A proline, its rigid ring set into a helix, marks the site on this target, a DUF1398 family protein. Around it lie hydrophobic side chains and a scattering of charges.

Target sequence: MIDQNTKTVIEACAQKSHDGLITFPEVLGQLVSVGVQSYFVDYRLAYITYYLNSNEAYQIPTEMPTLPVPSPFKKEEMISAIRRAQGDQVRYPEFLRLTMLAGCVGYTVWITGKHVTYFGAQGETHIEHFPGQ

The starting design, an 83-residue minibinder: EEISESDLAALLLQFLERLREASSSGRSSAESVATILEAWKKFKNMLLEFRKRSDSPEISVLLYVLEATGSRFLRKIRKRSEQ

Here is the predicted structure of the unmutated complex.
Amino acid sequence: MIDQNTKTVIEACAQKSHDGLITFPEVLGQLVSVGVQSYFVDYRLAYITYYLNSNEAYQIPTEMPTLPVPSPFKKEEMISAIRRAQGDQVRYPEFLRLTMLAGCVGYTVWITGKHVTYFGAQGETHIEHFPGQ
Amino acid sequence: EEISESDLAALLLQFLERLREASSSGRSSAESVATILEAWKKFKNMLLEFRKRSDSPEISVLLYVLEATGSRFLRKIRKRSEQ
């Protein structure tokens, strides 16, 4: 059973991301502190699933833009959205919209794997590594 | 008595919060900046030593968090002290 402190940290990270109150590296630090190994943001389901080192999982709902169908996967537009978010030029809700328009249907943050994999609806991928690997 | 990765992560988060507080306060003296820089270097060296002793990918993530977040705050503090 996942303890309440872990759930509270996870939920706070998600909320702060949407409010523009926490950076991605800070989220990683918070999640490591409570034993999260990876998490998947599912754009179509509008949920985030966190996978713990304990082999447990915790899922929370998340806010997602509404689009009628997935766009074709456009790697250059994906990269552009990612760089703008990294430069604090777009906040997380706009990042979600921009990547969704670029064809993203979800992404996994591999915390201990030190990279992010973005997925398109046809199984396309784009991998972003943490700096300094 | 061994320090765990969770303990190291908690210490890092406490240190980063102290940096955030320092970066948003008023003027910082040259002595204050030097003390903060020394603490940052000591914390980084501690993580590097733990990485040498532990083949733990979590330590590498904590180093990334320290560099990405701490450097931004240190630049803000240094800029204020020069004014």

The binder's third helix lies across that proline, target P25, and reaches target V32 and K114, while its first helix meets target E26 and Q30. All structures here are computed, and every verdict on binding is a prediction from a modelled interface. Each round makes replacements in the reference, the best binder so far.

## Round 1

Problem: Do I to P at position 3 and R to E at position 27 help or harm predicted binding?

Solution: Neither, really. Both are loop positions with no lasting target contact before or after. The reference stays.

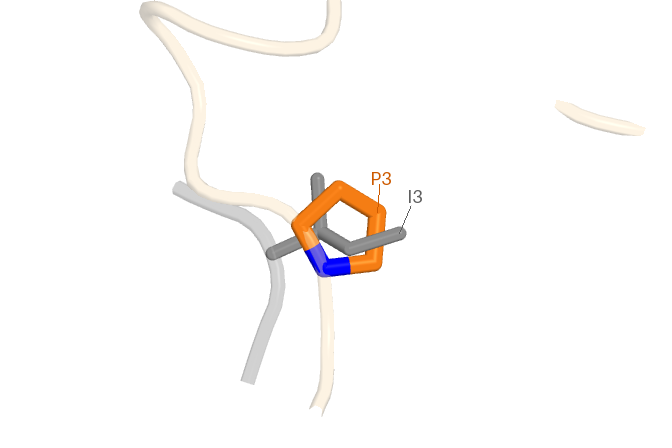
I to P at position 3, with no target residue nearby; close-ups show old side chains gray, new ones orange and target residues blue. In every panel, a dashed line is a polar contact in that particular model; the text counts only contacts that most of the models share.

## Round 2

Problem: What would you expect from Y to W at position 64, G to F at position 70 and R to I at position 72?

Solution: Expect much stronger binding. All three lie in the third helix. W64 keeps the tyrosine's contacts with target P25, L28, F130 and P131, adds F24 and Q133, and hydrogen-bonds to the P131 backbone. I72 trades a salt bridge with target D88 for packing against T23 and P25, while F70 makes no steady contact. The larger ring and added nonpolar packing plausibly suit this patch, though their shares cannot be separated. This becomes the reference.

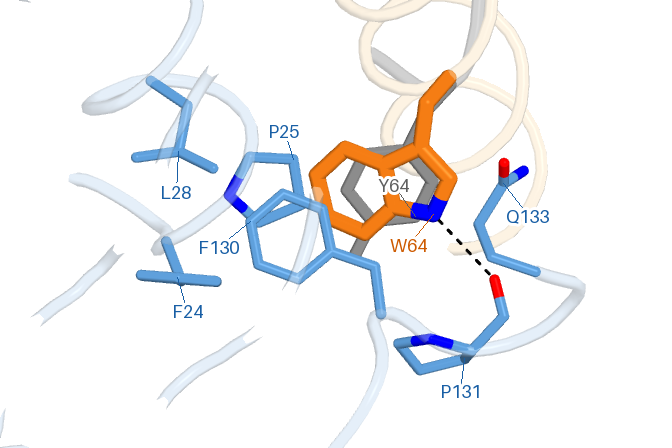
Y to W at position 64, beside target F24, P25, L28, F130, P131 and Q133.

## Round 3

Problem: Are R to M at position 20 and I to V at position 72 harmful or helpful?

Solution: Very harmful, the prediction says. In the first helix, M20 still meets target E26 but cannot form arginine's salt bridge. The shorter V72 loses target P25 and only grazes T23. Either loss could matter, and the reference stands.

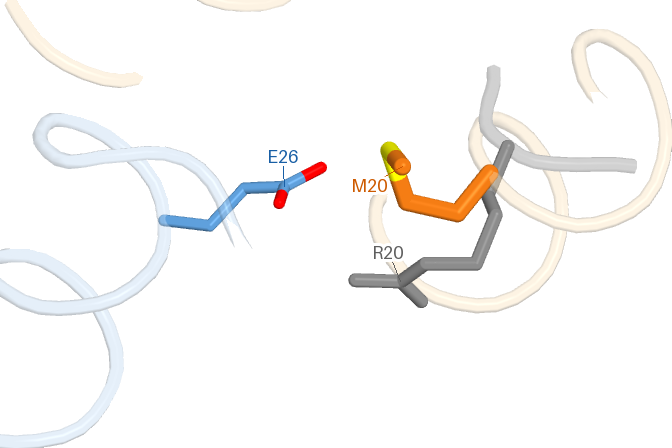
R to M at position 20, beside target E26.

## Round 4

Problem: Do T to V at position 69, I to N at position 72 and R to E at position 75 improve recognition of the target?

Solution: No, predicted recognition worsens sharply. V69 adds target E26 to its P25 contact, but polar N72 only brushes T23 and P25. E75 loses arginine's faint contact with target Q86 and D88, perhaps repelled by the latter. Binder R20 also loses its salt bridge. Nothing is kept.

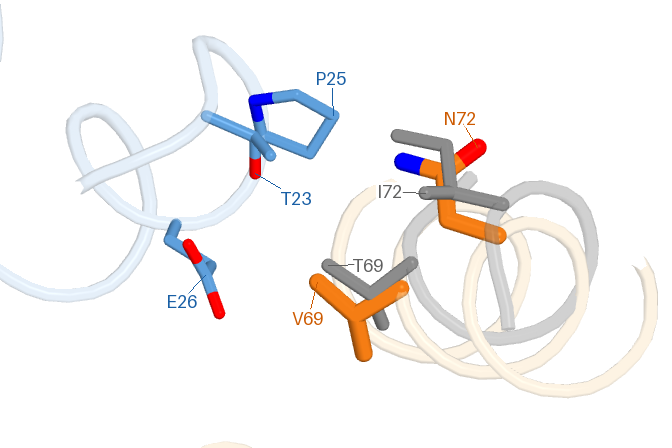
T to V at position 69 and I to N at position 72, with target T23, P25 and E26.

## Round 5

Problem: With L to F at position 13, R to A at position 20 and V to A at position 65, does the binder hold more tightly than the reference?

Solution: No; modelled binding is far weaker. F13 keeps target Q30 but loses G29, and A20 gives up the bridge to target E26. Where valine rested on target L28 and G29, A65 hardly reaches the surface. The alanines probably leave gaps. The reference remains.

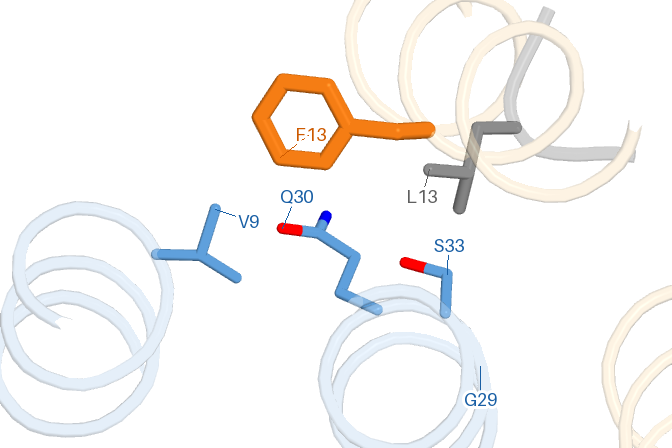
L to F at position 13, near target G29, Q30 and S33.

## Round 6

Problem: In which direction do A to Q at position 9 and P to G at position 57 shift affinity?

Solution: Downward; predicted affinity drops. Q9 meets target S33 as alanine did, but G57 nearly loses the contact proline made with target T112. Flexible glycine may also loosen the third helix. Neither is kept.

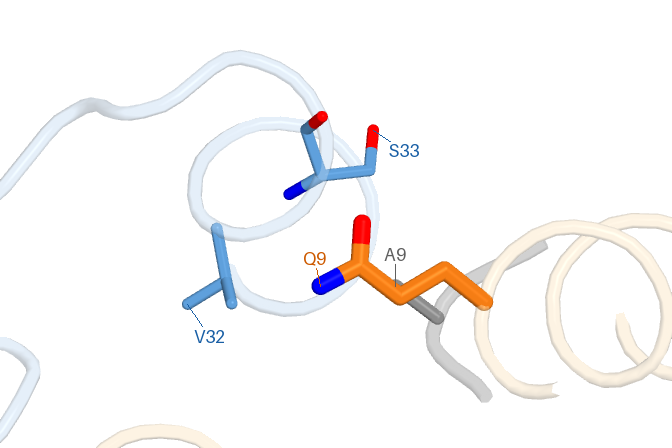
A to Q at position 9, near target V32 and S33.

## Round 7

Problem: Do R to W at position 20, S to G at position 60 and V to I at position 61 help or harm?

Solution: They greatly harm predicted binding. The variant has no reliable placement, so its contacts are unknown. In the reference, which stays, R20 pairs with target E26, S60 hydrogen-bonds to target K114, and V61 nestles among target V32, I111, T112 and K114. The new side chains cannot make those polar links, and isoleucine may crowd the niche.

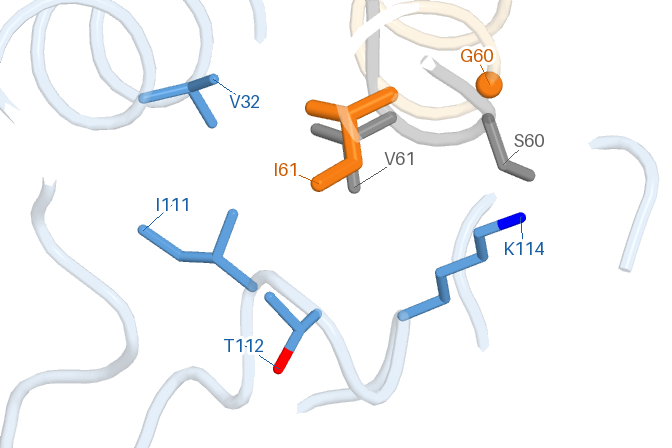
V to I at position 61 and S to G at position 60, with target V32, I111, T112 and K114.

## Round 8

Problem: What would you expect from E to Q at position 58, L to K at position 62 and V to K at position 65?

Solution: Expect far weaker binding, with no dependable pose. The old residues lie against target T112, V32 (lightly), and L28 and G29, respectively. Burying long, charged lysines on this largely nonpolar surface is probably costly. The reference holds.

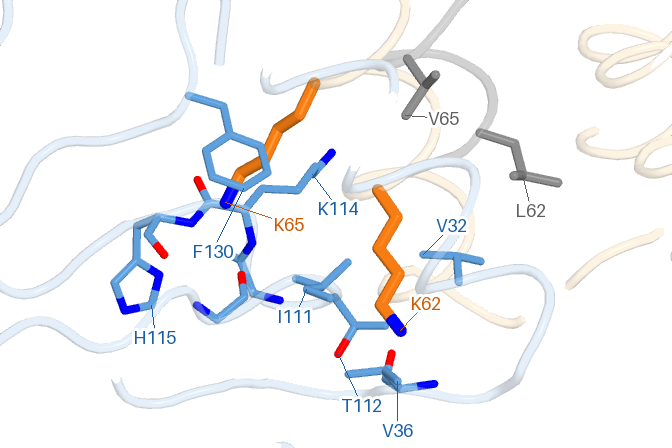
V to K at position 65 and L to K at position 62, laid onto the earlier pose near target V32, I111 and K114.

## Round 9

Problem: Are L to Y at position 16 and R to W at position 20 harmful or helpful?

Solution: Strongly harmful, as modelled. Y16 touches target E26 as leucine did, but W20 loses the salt bridge and all steady contact. Aromatic bulk seems a poor substitute for charge here. Both are discarded.

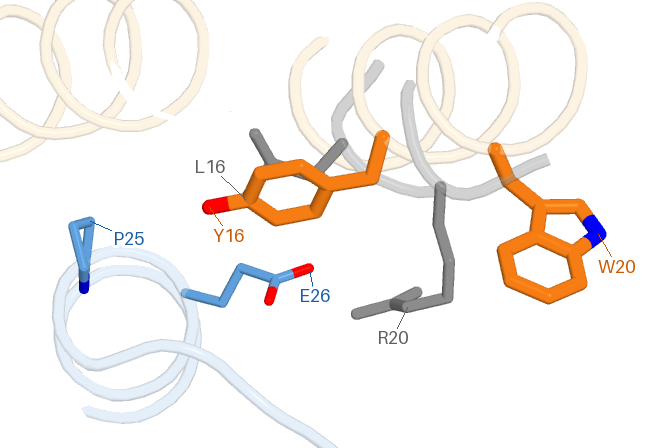
R to W at position 20 and L to Y at position 16, with target P25 and E26.

## Round 10

Problem: Do E to A at position 38 and T to S at position 69 improve recognition?

Solution: Yes, predicted recognition improves. Position 38, in the second helix, stays off the interface. Threonine 69 rested on target P25, whereas serine only skims P25 and E26. The contacts do not explain the gain. This is the new reference.

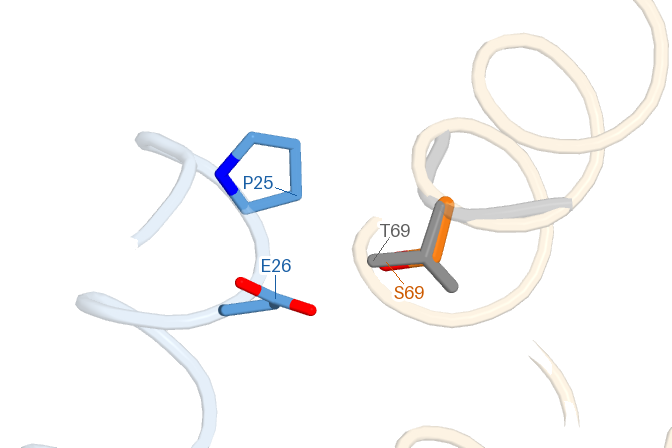
T to S at position 69, beside target P25 and E26.

## Round 11

Problem: With S to W at position 60, V to Y at position 65 and A to W at position 68, is binding tighter?

Solution: No; predicted binding is much weaker, and the pose is uncertain. S60 bonded to target K114, V65 fitted against target P25, L28 and G29, and A68 sat on P25. Large rings probably cannot fit where the helix runs so close. The reference stays.

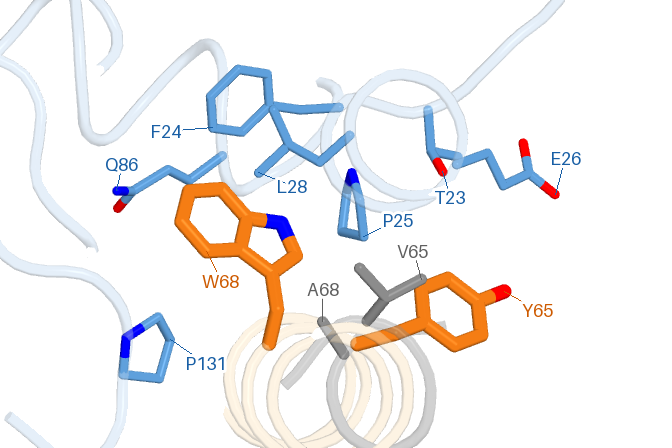
V to Y at position 65 and A to W at position 68, near target F24, P25 and L28.

## Round 12

Problem: Which way does affinity move with E to N at position 58, V to H at position 61 and V to L at position 65?

Solution: Steeply downward in the prediction, with no trustworthy pose. E58 lay on target V32 and T112, and the valines covered the surface from target P25 to I111. Histidine is larger and more polar, and even leucine may be the wrong shape. None is carried forward.

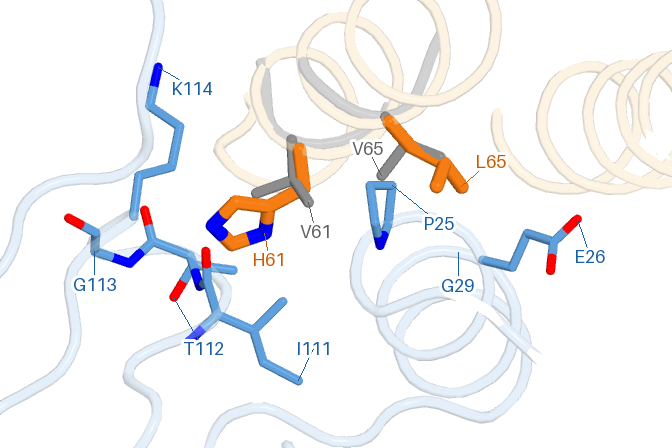
V to H at position 61 and V to L at position 65, laid onto the earlier pose near target P25, G29 and I111.

## Round 13

Problem: Do S to D at position 24, T to A at position 35 and A to G at position 39 help or harm?

Solution: They help predicted binding. None of these positions had steady target contact, and D24 now approaches target D88, normally an unfavorable pairing of like charges. Binder R20 newly packs against target L21, I22 and T23, while binder A9, L16 and E58 lose contacts. A small repositioning may be responsible, but the cause is unclear. This becomes the reference.

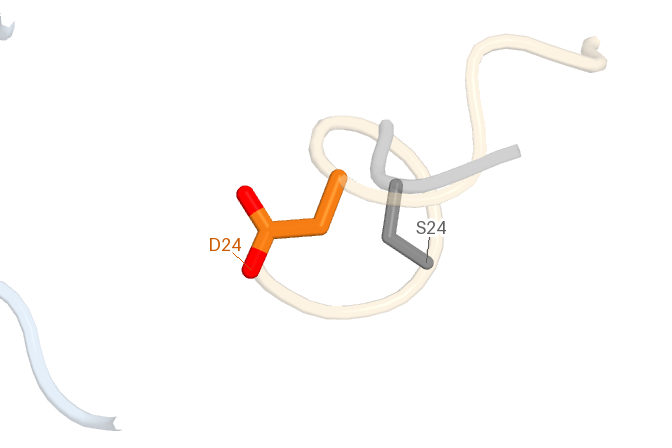
S to D at position 24, with the old binder laid onto the new pose and no target residue close enough to draw.

## Round 14

Problem: What would you expect from L to R at position 11, V to I at position 33 and K to R at position 79?

Solution: Expect roughly unchanged binding. Positions 11 and 33 remain off the interface. R79 gains a hydrogen bond to the backbone of target G87, but binder K76 loses its salt bridge with target D88 and R20 loses some packing. These may cancel out. The reference stands.

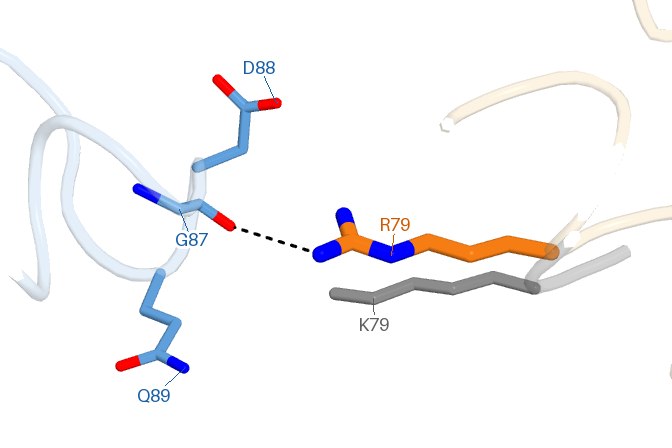
K to R at position 79, near target G87, D88 and Q89.

## Round 15

Problem: Are R to L at position 20 and R to K at position 75 harmful or helpful?

Solution: Harmful, by the prediction. R20 offered a salt bridge to target E26, a hydrogen bond to the L21 backbone and packing along L21 to T23; leucine merely grazes E26. K75 keeps its charge but loses the bond to the target Q86 backbone, suggesting that arginine's reach matters too. Neither is kept.

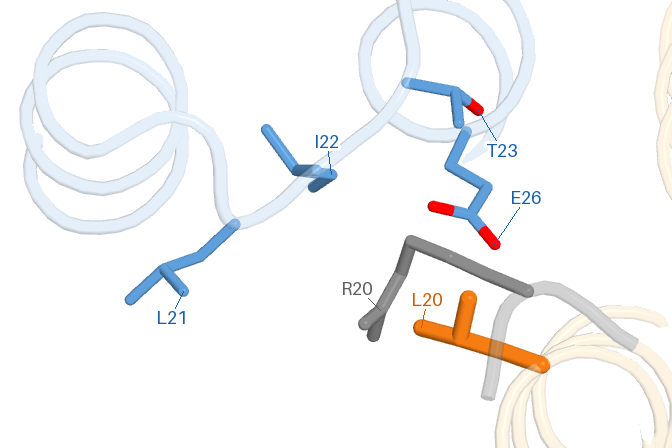
R to L at position 20, with target L21, I22, T23 and E26.

## Round 16

Problem: Do L to H at position 13, L to F at position 62 and R to N at position 75 improve recognition?

Solution: No, predicted recognition worsens. H13 keeps target G29 and Q30 and adds a hydrogen bond to S33, and F62 still meets target V32. However, N75 loses the bond to target Q86, and binder R20 stops packing along target L21 to T23. The losses apparently outweigh the new bond, and the reference remains.

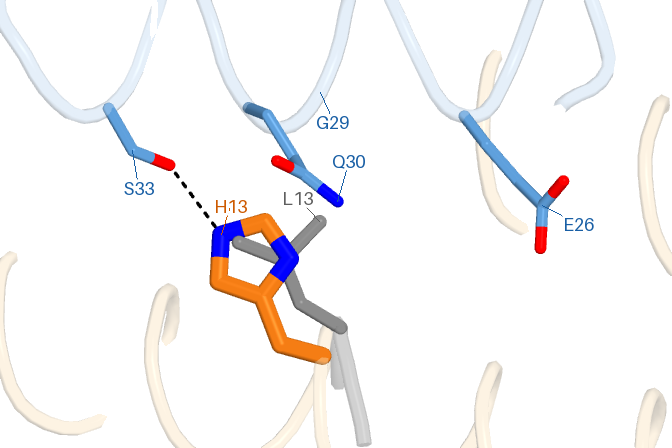
L to H at position 13, among target E26, G29, Q30 and S33.

## Round 17

Problem: With W to H at position 40, L to I at position 63 and R to K at position 78, is binding tighter?

Solution: No, predicted binding is essentially unchanged. None of these positions holds a steady target contact in either form, and the interface shifts little. The reference stays.

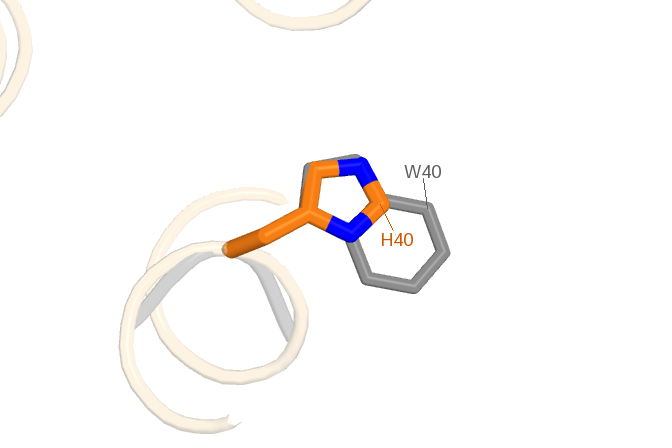
W to H at position 40, with no target residue nearby.

## What the target wants

The best design is the reference from round 13, which also carries the replacements of rounds 2 and 10. It has a confidently modelled interface and is predicted to bind far better than the start.

Its sequence: EEISESDLAALLLQFLERLREASDSGRSSAESVAAILAGWKKFKNMLLEFRKRSDSPEISVLLWVLEASFSIFLRKIRKRSEQ

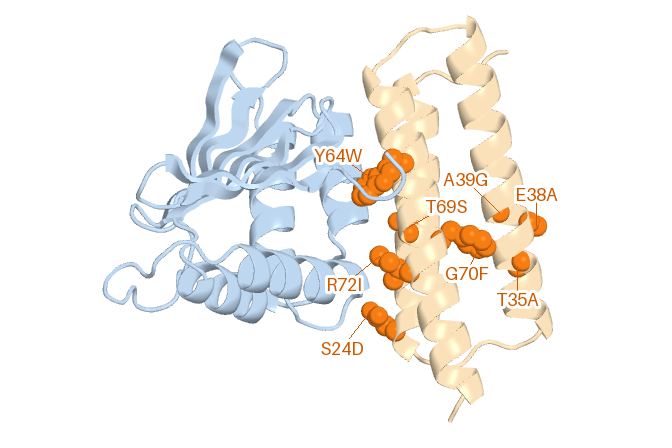
The whole final complex, with the target pale blue, the binder pale orange and side chains that differ from the start as orange spheres.

Because replacements came in groups, each preference is an inference. On the binder's third helix, the predictions favor tryptophan at 64, against target F24, P25, L28, F130 and P131, and isoleucine at 72, against target P25. They favor compact nonpolar side chains where the helix runs closest: valine at 61 and 65, and alanine at 68.

Around this core, they favor arginine at binder position 20, facing target E26; every variant that replaces it fares worse. They also lean toward leucine at 13 on target G29 and Q30, proline at 57 on target T112, serine at 60 for target K114, and arginine at 75 for the target Q86 backbone.

The predictions argue against charge or extra bulk at 61, 65 and 68, against shrinking 65, and against a shorter or polar side chain at 72. Replacements away from the interface are often neutral, though some accompany gains that the contacts leave unexplained.